A nanobody against a bacterial NIPSNAP domain-containing protein

Our target is a NIPSNAP domain-containing protein from bacteria. The site spans a helical stretch, a neighbouring loop and parts of the strands, and it mixes aromatic and aliphatic side chains with charges of both signs. The structures and binding effects we discuss are all computed, and none is measured.

Here is the target: MAFYELRKYKIRRGKMNDWLKLMEGEIIPFQVSRGMVITASFRGENDDSVYIWMRRFNSEKERERLYKAVYEHPQWVNEIAPRVGKLIHREKIEVQRVIPTKKSTTQ

And here is the starting binder, a 123-residue nanobody: QLQLVESGGGLVQAGGSLRLSCTASGFTFEMGWFRQGPGKEREFVASILRSGSDINYADSVKGRFTISRDNAKNTLYLQMNSLKSEDTAVYYCAAVKYDDFGGYYRESYYKYWGKGTRVTVSS

This is the structural model for those sequences.
Amino acid sequence: MAFYELRKYKIRRGKMNDWLKLMEGEIIPFQVSRGMVITASFRGENDDSVYIWMRRFNSEKERERLYKAVYEHPQWVNEIAPRVGKLIHREKIEVQRVIPTKKSTTQ
Amino acid sequence: QLQLVESGGGLVQAGGSLRLSCTASGFTFEMGWFRQGPGKEREFVASILRSGSDINYADSVKGRFTISRDNAKNTLYLQMNSLKSEDTAVYYCAAVKYDDFGGYYRESYYKYWGKGTRVTVSS
Repeated sequence: MAFYELRKYKIRRGKMNDWLKLMEGEIIPFQVSRGMVITASFRGENDDSVYIWMRRFNSEKERERLYKAVYEHPQWVNEIAPRVGKLIHREKIEVQRVIPTKKSTTQ
Repeated sequence: QLQLVESGGGLVQAGGSLRLSCTASGFTFEMGWFRQGPGKEREFVASILRSGSDINYADSVKGRFTISRDNAKNTLYLQMNSLKSEDTAVYYCAAVKYDDFGGYYRESYYKYWGKGTRVTVSS
């Protein structure tokens, strides 16, 4: 059954623009190139520390396969991941698994 | 399922040293050490990413403990120096298999746990 990860990050003070450059310029294109479906990407309207994004998976088996394809990849391990911690507070990440309601415009 | 096996615990005099090891059965992104002292809740000790970056320590061990990993051997280490009686605990290896951008100090972030190795610091 299809589900979403709703992911909320706290961005380090003064780092939102750098984060968006990394996230939108490198992370999202890389994850999409490996087959991930990224359905939303938002920043806080009045809080420059808030970043929210969503990924869709058709099943837990698909999620595990795509996680392996992305997160075991040398580009992720050696190039991308070391830069993420300099821009976000990893200790404050929140992740919630959700499913669409019947009339959601996102299915 | 990813399995973690700790070793290297034992009895040591205060001021002494021990080196703990934890062997993982497969790929891990982030690994950490937690410990549970007698009658206490389990607490964060140290963590490290697969790249060797983003090393974190609890304040109580900073400067005395060193975390490291050898990815070719899938092994995590904790070098414990200047041991104190307060360091007496069962030490647990913990891991997250994939980069899920989690909170390194939280037990709930780590999905895989070893059975622990006992460290006793005497006198």

We number each chain sequentially, without an antibody scheme. Mutations are always in the binder, and each variant is compared with the parent sequence, meaning the best design so far.

1. We begin with L49F. The binder's Leu49 has no lasting contact with the target. Predicted affinity goes sharply up, and this becomes the parent sequence. Phe49 lies against the target's Arg90, probably because a flat ring suits arginine's flat, positive end. Elsewhere, binder Asp99 leaves target Tyr71, and binder Asp100 loses both its salt bridge to Arg7 and its closeness to the like-charged Glu5.

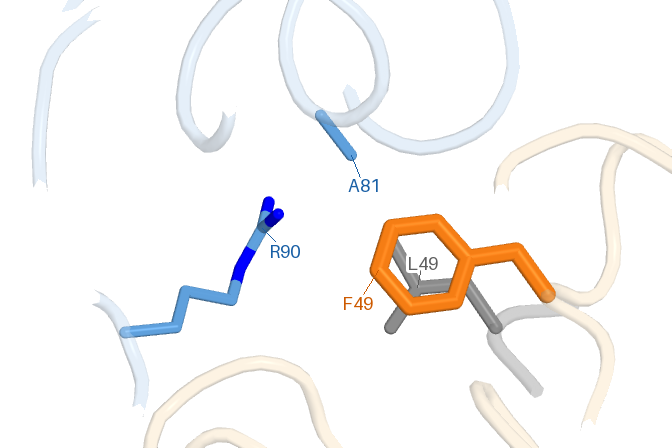
L49F beside Ala81 and Arg90, with the old side chain gray, the new one orange and target residues blue. Each close-up shows one of several predicted models, with close polar atoms joined by dashes; the text goes by what most predictions agree on, which may be fewer bonds.

2. Next is S51G/D100L/F101K. Ser51 grazes the target's Val77, Asn78 and Pro82; Asp100 has a backbone hydrogen bond to Arg7 and rests on Tyr67; Phe101 meets Ile93. The predicted effect is strongly unfavorable for binding. The binder cannot be placed reliably, so we have no new contacts to tell us which mutation matters.

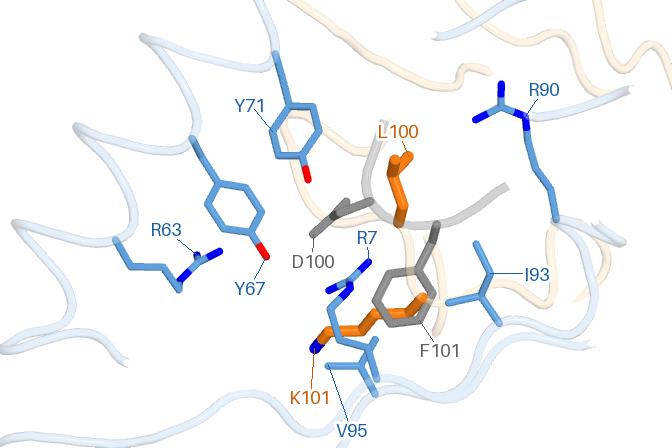
D100L and F101K among target residues including Arg7, Tyr67 and Ile93.

3. In F49L/D100S/Y104W, we change the ring on target Arg90, the aspartate at Arg7 and Tyr67, and a tyrosine that brushes Glu91. With these mutations, the binder is predicted to hold the target far less firmly. No dependable placement emerges. Undoing the first mutation probably contributes, though we cannot separate its share.

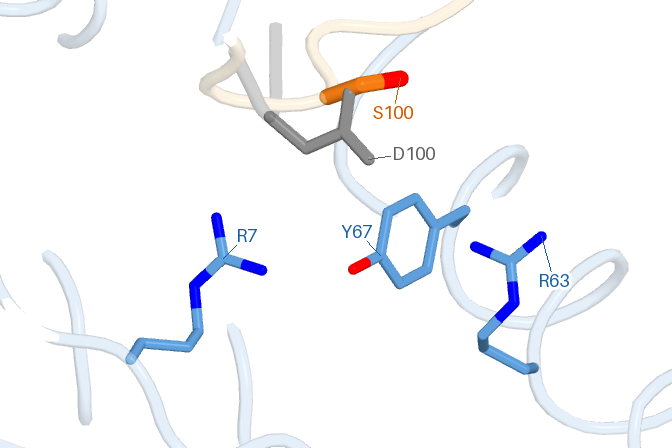
D100S with the target's Arg7, Arg63 and Tyr67.

4. Now take F49L/D54E/F101G. Phe49 sits on target Arg90, Asp54 skims Pro82 and Arg90, and Phe101 touches Ile93. One would expect this variant to bind more weakly than the parent sequence. Leu49 and Gly101 make only glancing contact, while Glu54 forms a salt bridge with Arg90 and binder Ser53 reaches Pro82. Those gains may partly offset the missing rings.

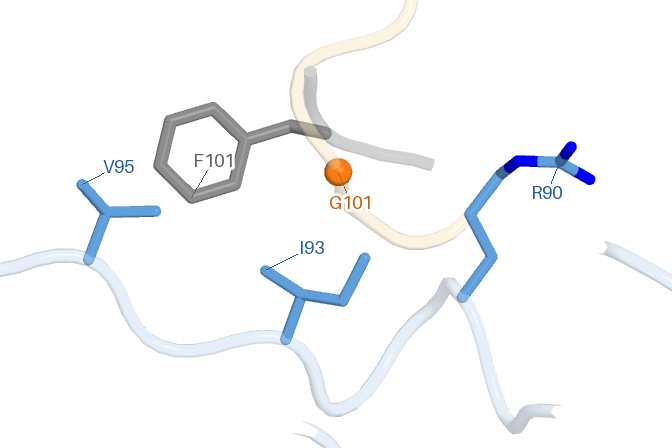
F101G with the target's Arg90, Ile93 and Val95.

5. Consider F101L alone, replacing the ring that touches target Ile93. Relative to the parent sequence, computed affinity is lowered. Yet Leu101 makes a backbone hydrogen bond to Arg7 and nestles among Tyr9, Val84, Arg90 and Ile93. The contacts do not explain the loss, and they remind us that touching more of the target need not help.

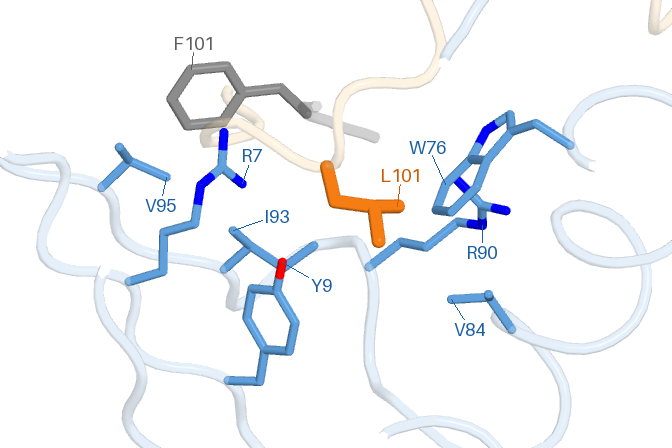
F101L among target residues including Arg7, Tyr9, Val84, Arg90 and Ile93.

6. We turn to F49Y/S51G/D100L. Phe49 contacts target Arg90, Ser51 lightly meets the helical stretch, and Asp100 engages Arg7 and Tyr67. Predicted affinity goes sharply down. Tyr49 stays on Arg90, and Gly51 has no stable partner. Leu100 keeps the backbone bond but trades Tyr67 for Tyr9, Tyr71, Trp76 and Ile93, while binder Phe101 loses Ile93. Perhaps leucine pulls its loop toward hydrophobic surface, although this variant does not isolate it.

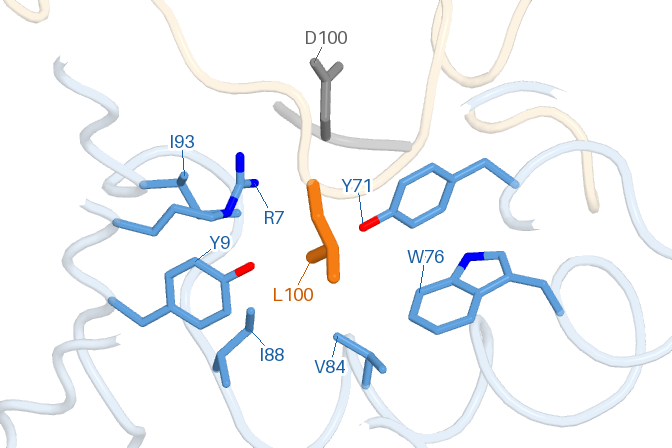
D100L among target residues including Arg7, Tyr9, Tyr71, Trp76 and Ile93.

7. D99Q changes an aspartate that lies against target Trp76, hydrogen-bonds to it and forms a salt bridge with Arg90. The modelled effect on binding is strongly unfavorable. Gln99 keeps the Trp76 interactions and adds Tyr71, but the bridge is gone, and binder Asp100 lets go of Arg7 and Tyr67. Binder Glu30 now pairs with Arg90, apparently without compensating. The short, charged side chain may help position this whole loop.

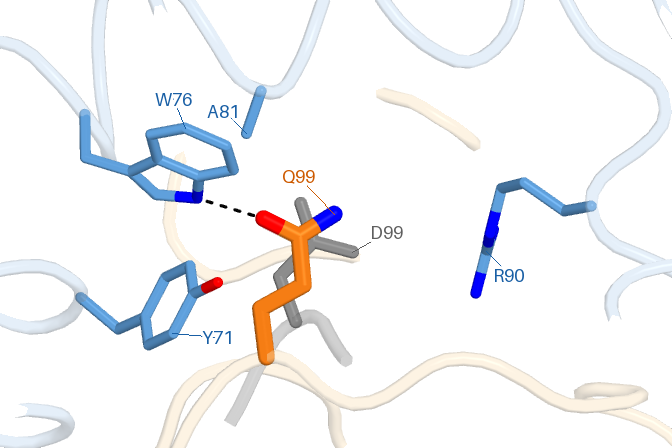
D99Q with the target's Tyr71, Trp76, Ala81 and Arg90.

8. Y98F removes a hydroxyl. Tyr98 lies across the target's Tyr67, Lys68, Tyr71 and Glu72, and hydrogen-bonds to Glu72. With this mutation, the binder is predicted to hold the target less firmly. Phe98 keeps the same neighbours and loses only the hydrogen bond, which suggests that the bond from hydroxyl to carboxylate is worth having.

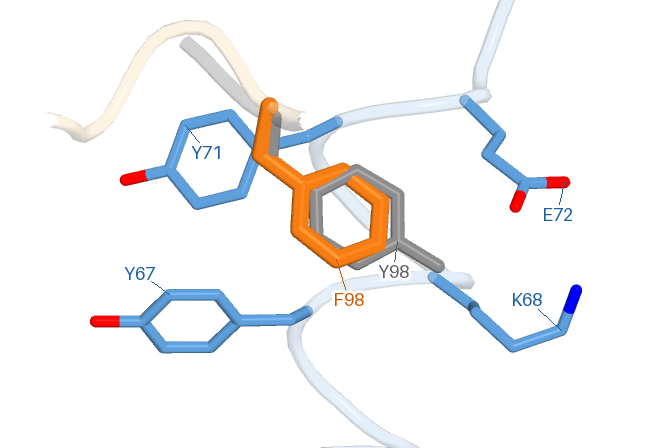
Y98F with the target's Tyr67, Lys68, Tyr71 and Glu72.

9. R50W replaces an arginine that leans on target Val77. We would expect this variant to bind far more weakly than the parent sequence. Trp50 still touches Val77, binder Lys97 and Tyr98 gain polar contacts with target Glu64, and binder Asp100 regains its bridge to Arg7. None of this explains the drop, though the bulky indole may shift how the binder sits.

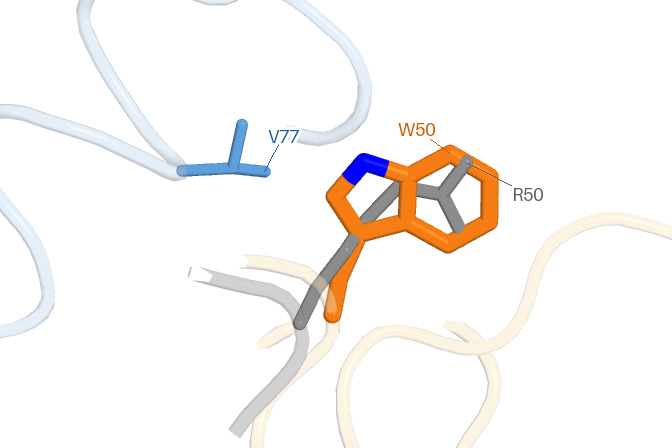
R50W with the target's Val77.

10. Consider Y105H, at a tyrosine with no persistent target contact in the parent sequence. Computed affinity is neither appreciably raised nor lowered, so we keep the parent sequence. His105 finds no partner either, which probably explains why the exchange matters so little.

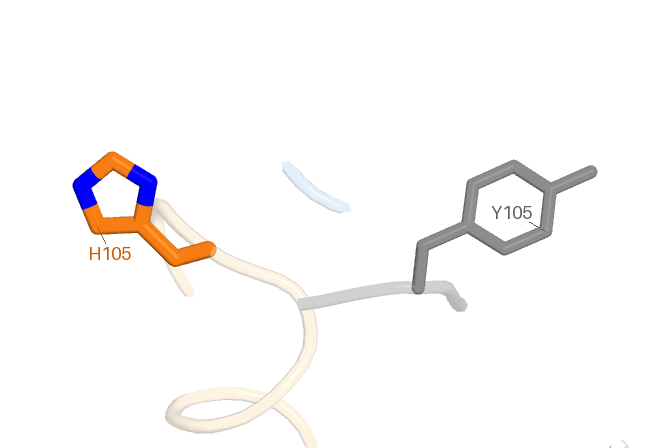
Y105H, with the old binder laid onto the new pose and no target residue near enough to draw.

11. F27H alters a ring resting against the target's Glu72 and Val77. Predicted affinity falls steeply, and the binder's position becomes uncertain. Histidine is smaller and more polar than phenylalanine, so it may be a poor cover for valine and the carbon chain of glutamate.

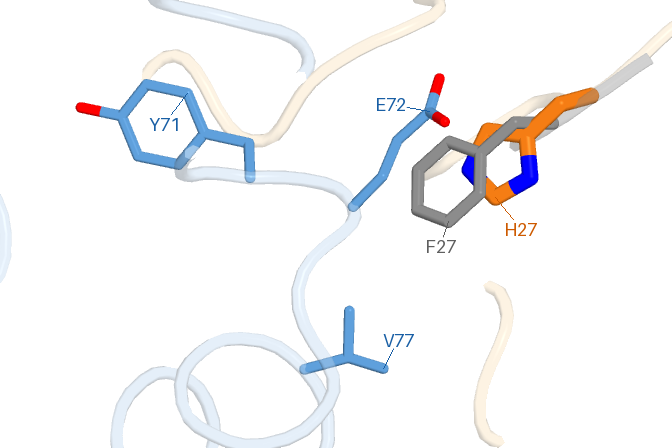
F27H with the target's Tyr71, Glu72 and Val77.

12. Y104D replaces the tyrosine that brushes target Glu91. The predicted effect is about neutral for binding, and the parent sequence stays. Asp104 makes no lasting contact, and binder Tyr98 slips off target Lys68. Position 104 seems peripheral enough to accept a very different side chain.

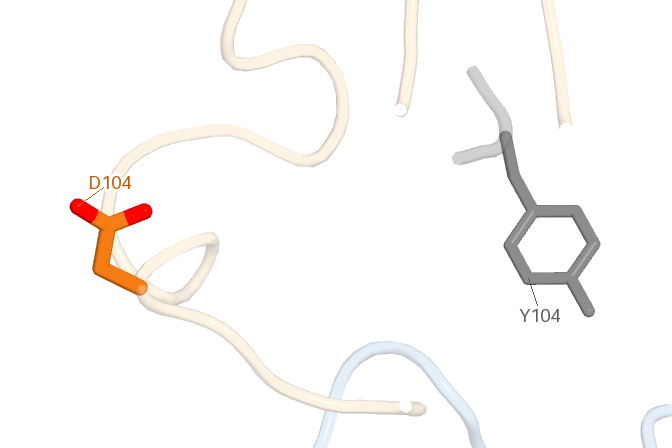
Y104D, with the old binder laid onto the new pose and no target residue near enough to draw.

13. D99V returns us to the aspartate that engages target Trp76 and Arg90. With valine there, the modelled binder holds the target far less firmly. Val99 only grazes Arg90, and its side chain can form neither the hydrogen bond nor the salt bridge. That loss seems to outweigh new polar contacts from binder Glu30 and Tyr109 to Arg90, and from binder Asp100 to Arg7.

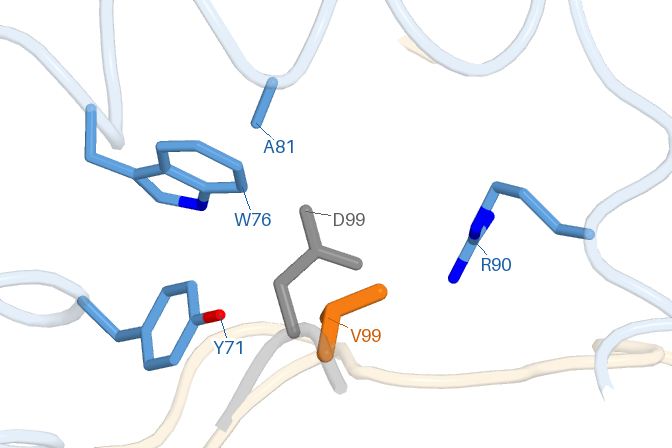
D99V with the target's Tyr71, Trp76, Ala81 and Arg90.

14. Y105S/Y109R/Y110F changes three tyrosines, none in regular contact with the target. One would expect this variant to bind more tightly, and it becomes the parent sequence. Ser105 and Phe110 remain unengaged, while Arg109 settles against target Glu91, close to the like-charged Arg90. Binder Phe101 loses Ile93. A positive side chain beside glutamate could be the benefit, but the credit belongs to the three mutations together.

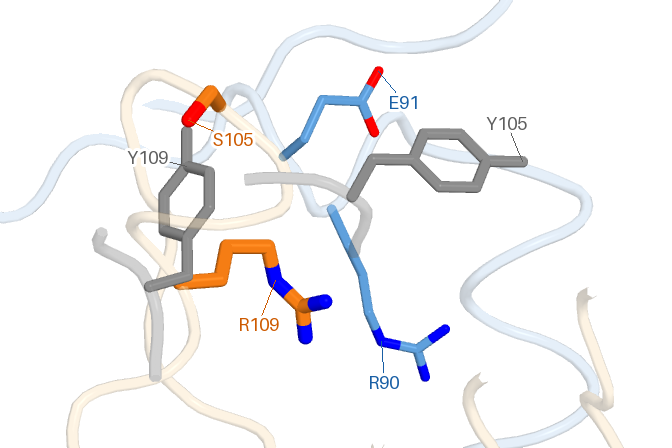
Y109R and Y105S with the target's Arg90 and Glu91.

15. Consider Y98R/D99R/Y104D. Tyr98 spans the target's Tyr67, Lys68, Tyr71 and Glu72, Asp99 holds Trp76 and Arg90, and Tyr104 skims Glu91. Relative to the new parent sequence, computed affinity is greatly lowered. No trustworthy arrangement emerges. Since Y104D alone was about neutral earlier, we suspect the arginines, which remove a well-placed ring and reverse the charge facing Arg90.

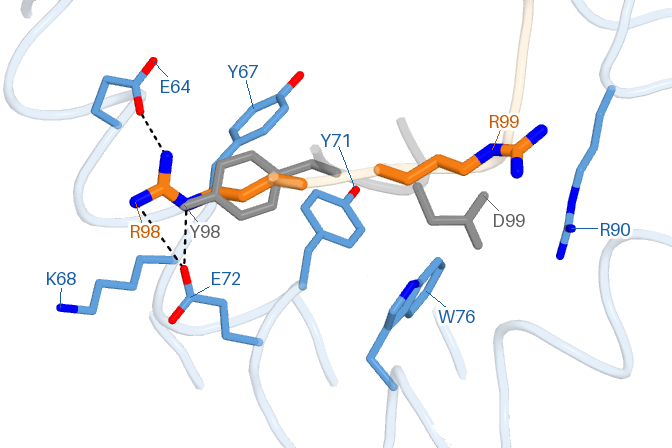
Y98R and D99R among target residues including Tyr67, Glu72, Trp76 and Arg90.

16. D99W puts tryptophan in place of the aspartate bonded to target Trp76 and Arg90. Predicted affinity goes far down. Trp99 spreads over Tyr9, Tyr71, Trp76, Val84, Ile88, Arg90 and Ile93, and binder Glu30 again pairs with Arg90. Meanwhile, binder Asp100 loses Tyr71 and binder Arg109 loses Glu91. Broad hydrophobic contact apparently cannot replace the aspartate's hydrogen bond and salt bridge.

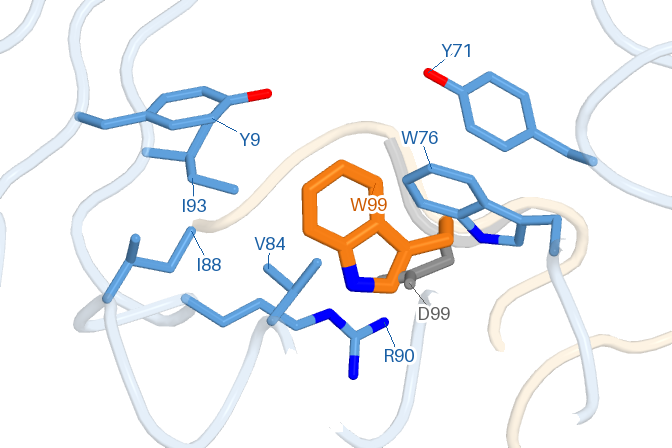
D99W among target residues including Tyr9, Trp76, Val84 and Arg90.

17. In F49L/D54E/R109Y, the outgoing Phe49 lies on target Arg90, Asp54 has no stable partner, and Arg109 touches Glu91 near Arg90. The predicted effect is unfavorable for binding. Leu49 and Glu54 scarcely reach Arg90, although binder Tyr109 and Phe29 now lean on it. Losing the ring at 49 is a likely cause, given the first variant, but the other mutations may contribute.

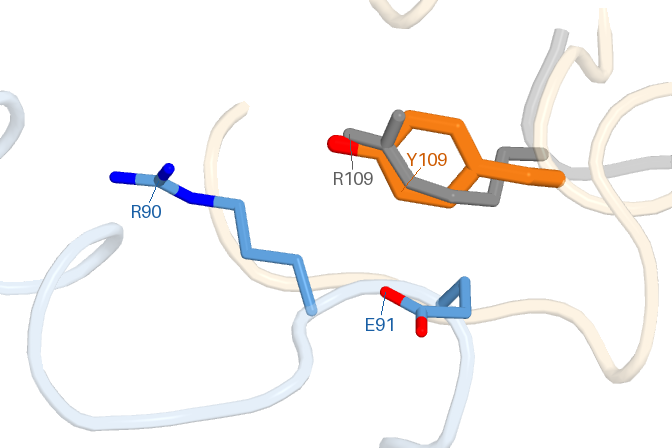
R109Y with the target's Arg90 and Glu91.

The best design overall is therefore variant 14, carrying L49F/Y105S/Y109R/Y110F. It is predicted to bind far better than the starting nanobody, and confidence in its modelled interface is moderate.

Here is its sequence: QLQLVESGGGLVQAGGSLRLSCTASGFTFEMGWFRQGPGKEREFVASIFRSGSDINYADSVKGRFTISRDNAKNTLYLQMNSLKSEDTAVYYCAAVKYDDFGGYSRESRFKYWGKGTRVTVSS

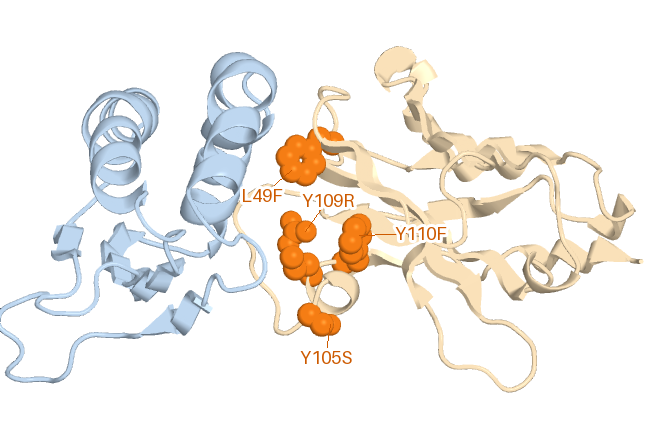
The whole final complex, with the target pale blue, the binder pale orange and side chains that differ from the start as orange spheres.

So what does this target want from a binder? At the centre, the predictions favor tyrosine at 98, with its ring on the target's helical surface and its hydroxyl on Glu72, and aspartate at 99, bonded to target Trp76 and Arg90. They also support keeping Asp100 against target Arg7, Tyr67 and Tyr71, though it is only ever changed alongside other residues.

Around that centre, they favor phenylalanine at 49 against target Arg90, phenylalanine at 27 against Glu72 and Val77, and arginine over tryptophan at 50, also on Val77. Binder Phe29 touches target Ala81 but is untested. Phenylalanine is preferred to leucine at 101, although it has no steady contact in the final design. Arg109, beside target Glu91, is favored together with Ser105 and Phe110, and binder positions 104 and 105 appear tolerant.

The predictions argue against giving up the charge at 99, removing the hydroxyl at 98, putting histidine at 27 or returning to leucine at 49. Above all, they discourage trading a well-placed polar interaction for a larger hydrophobic footprint.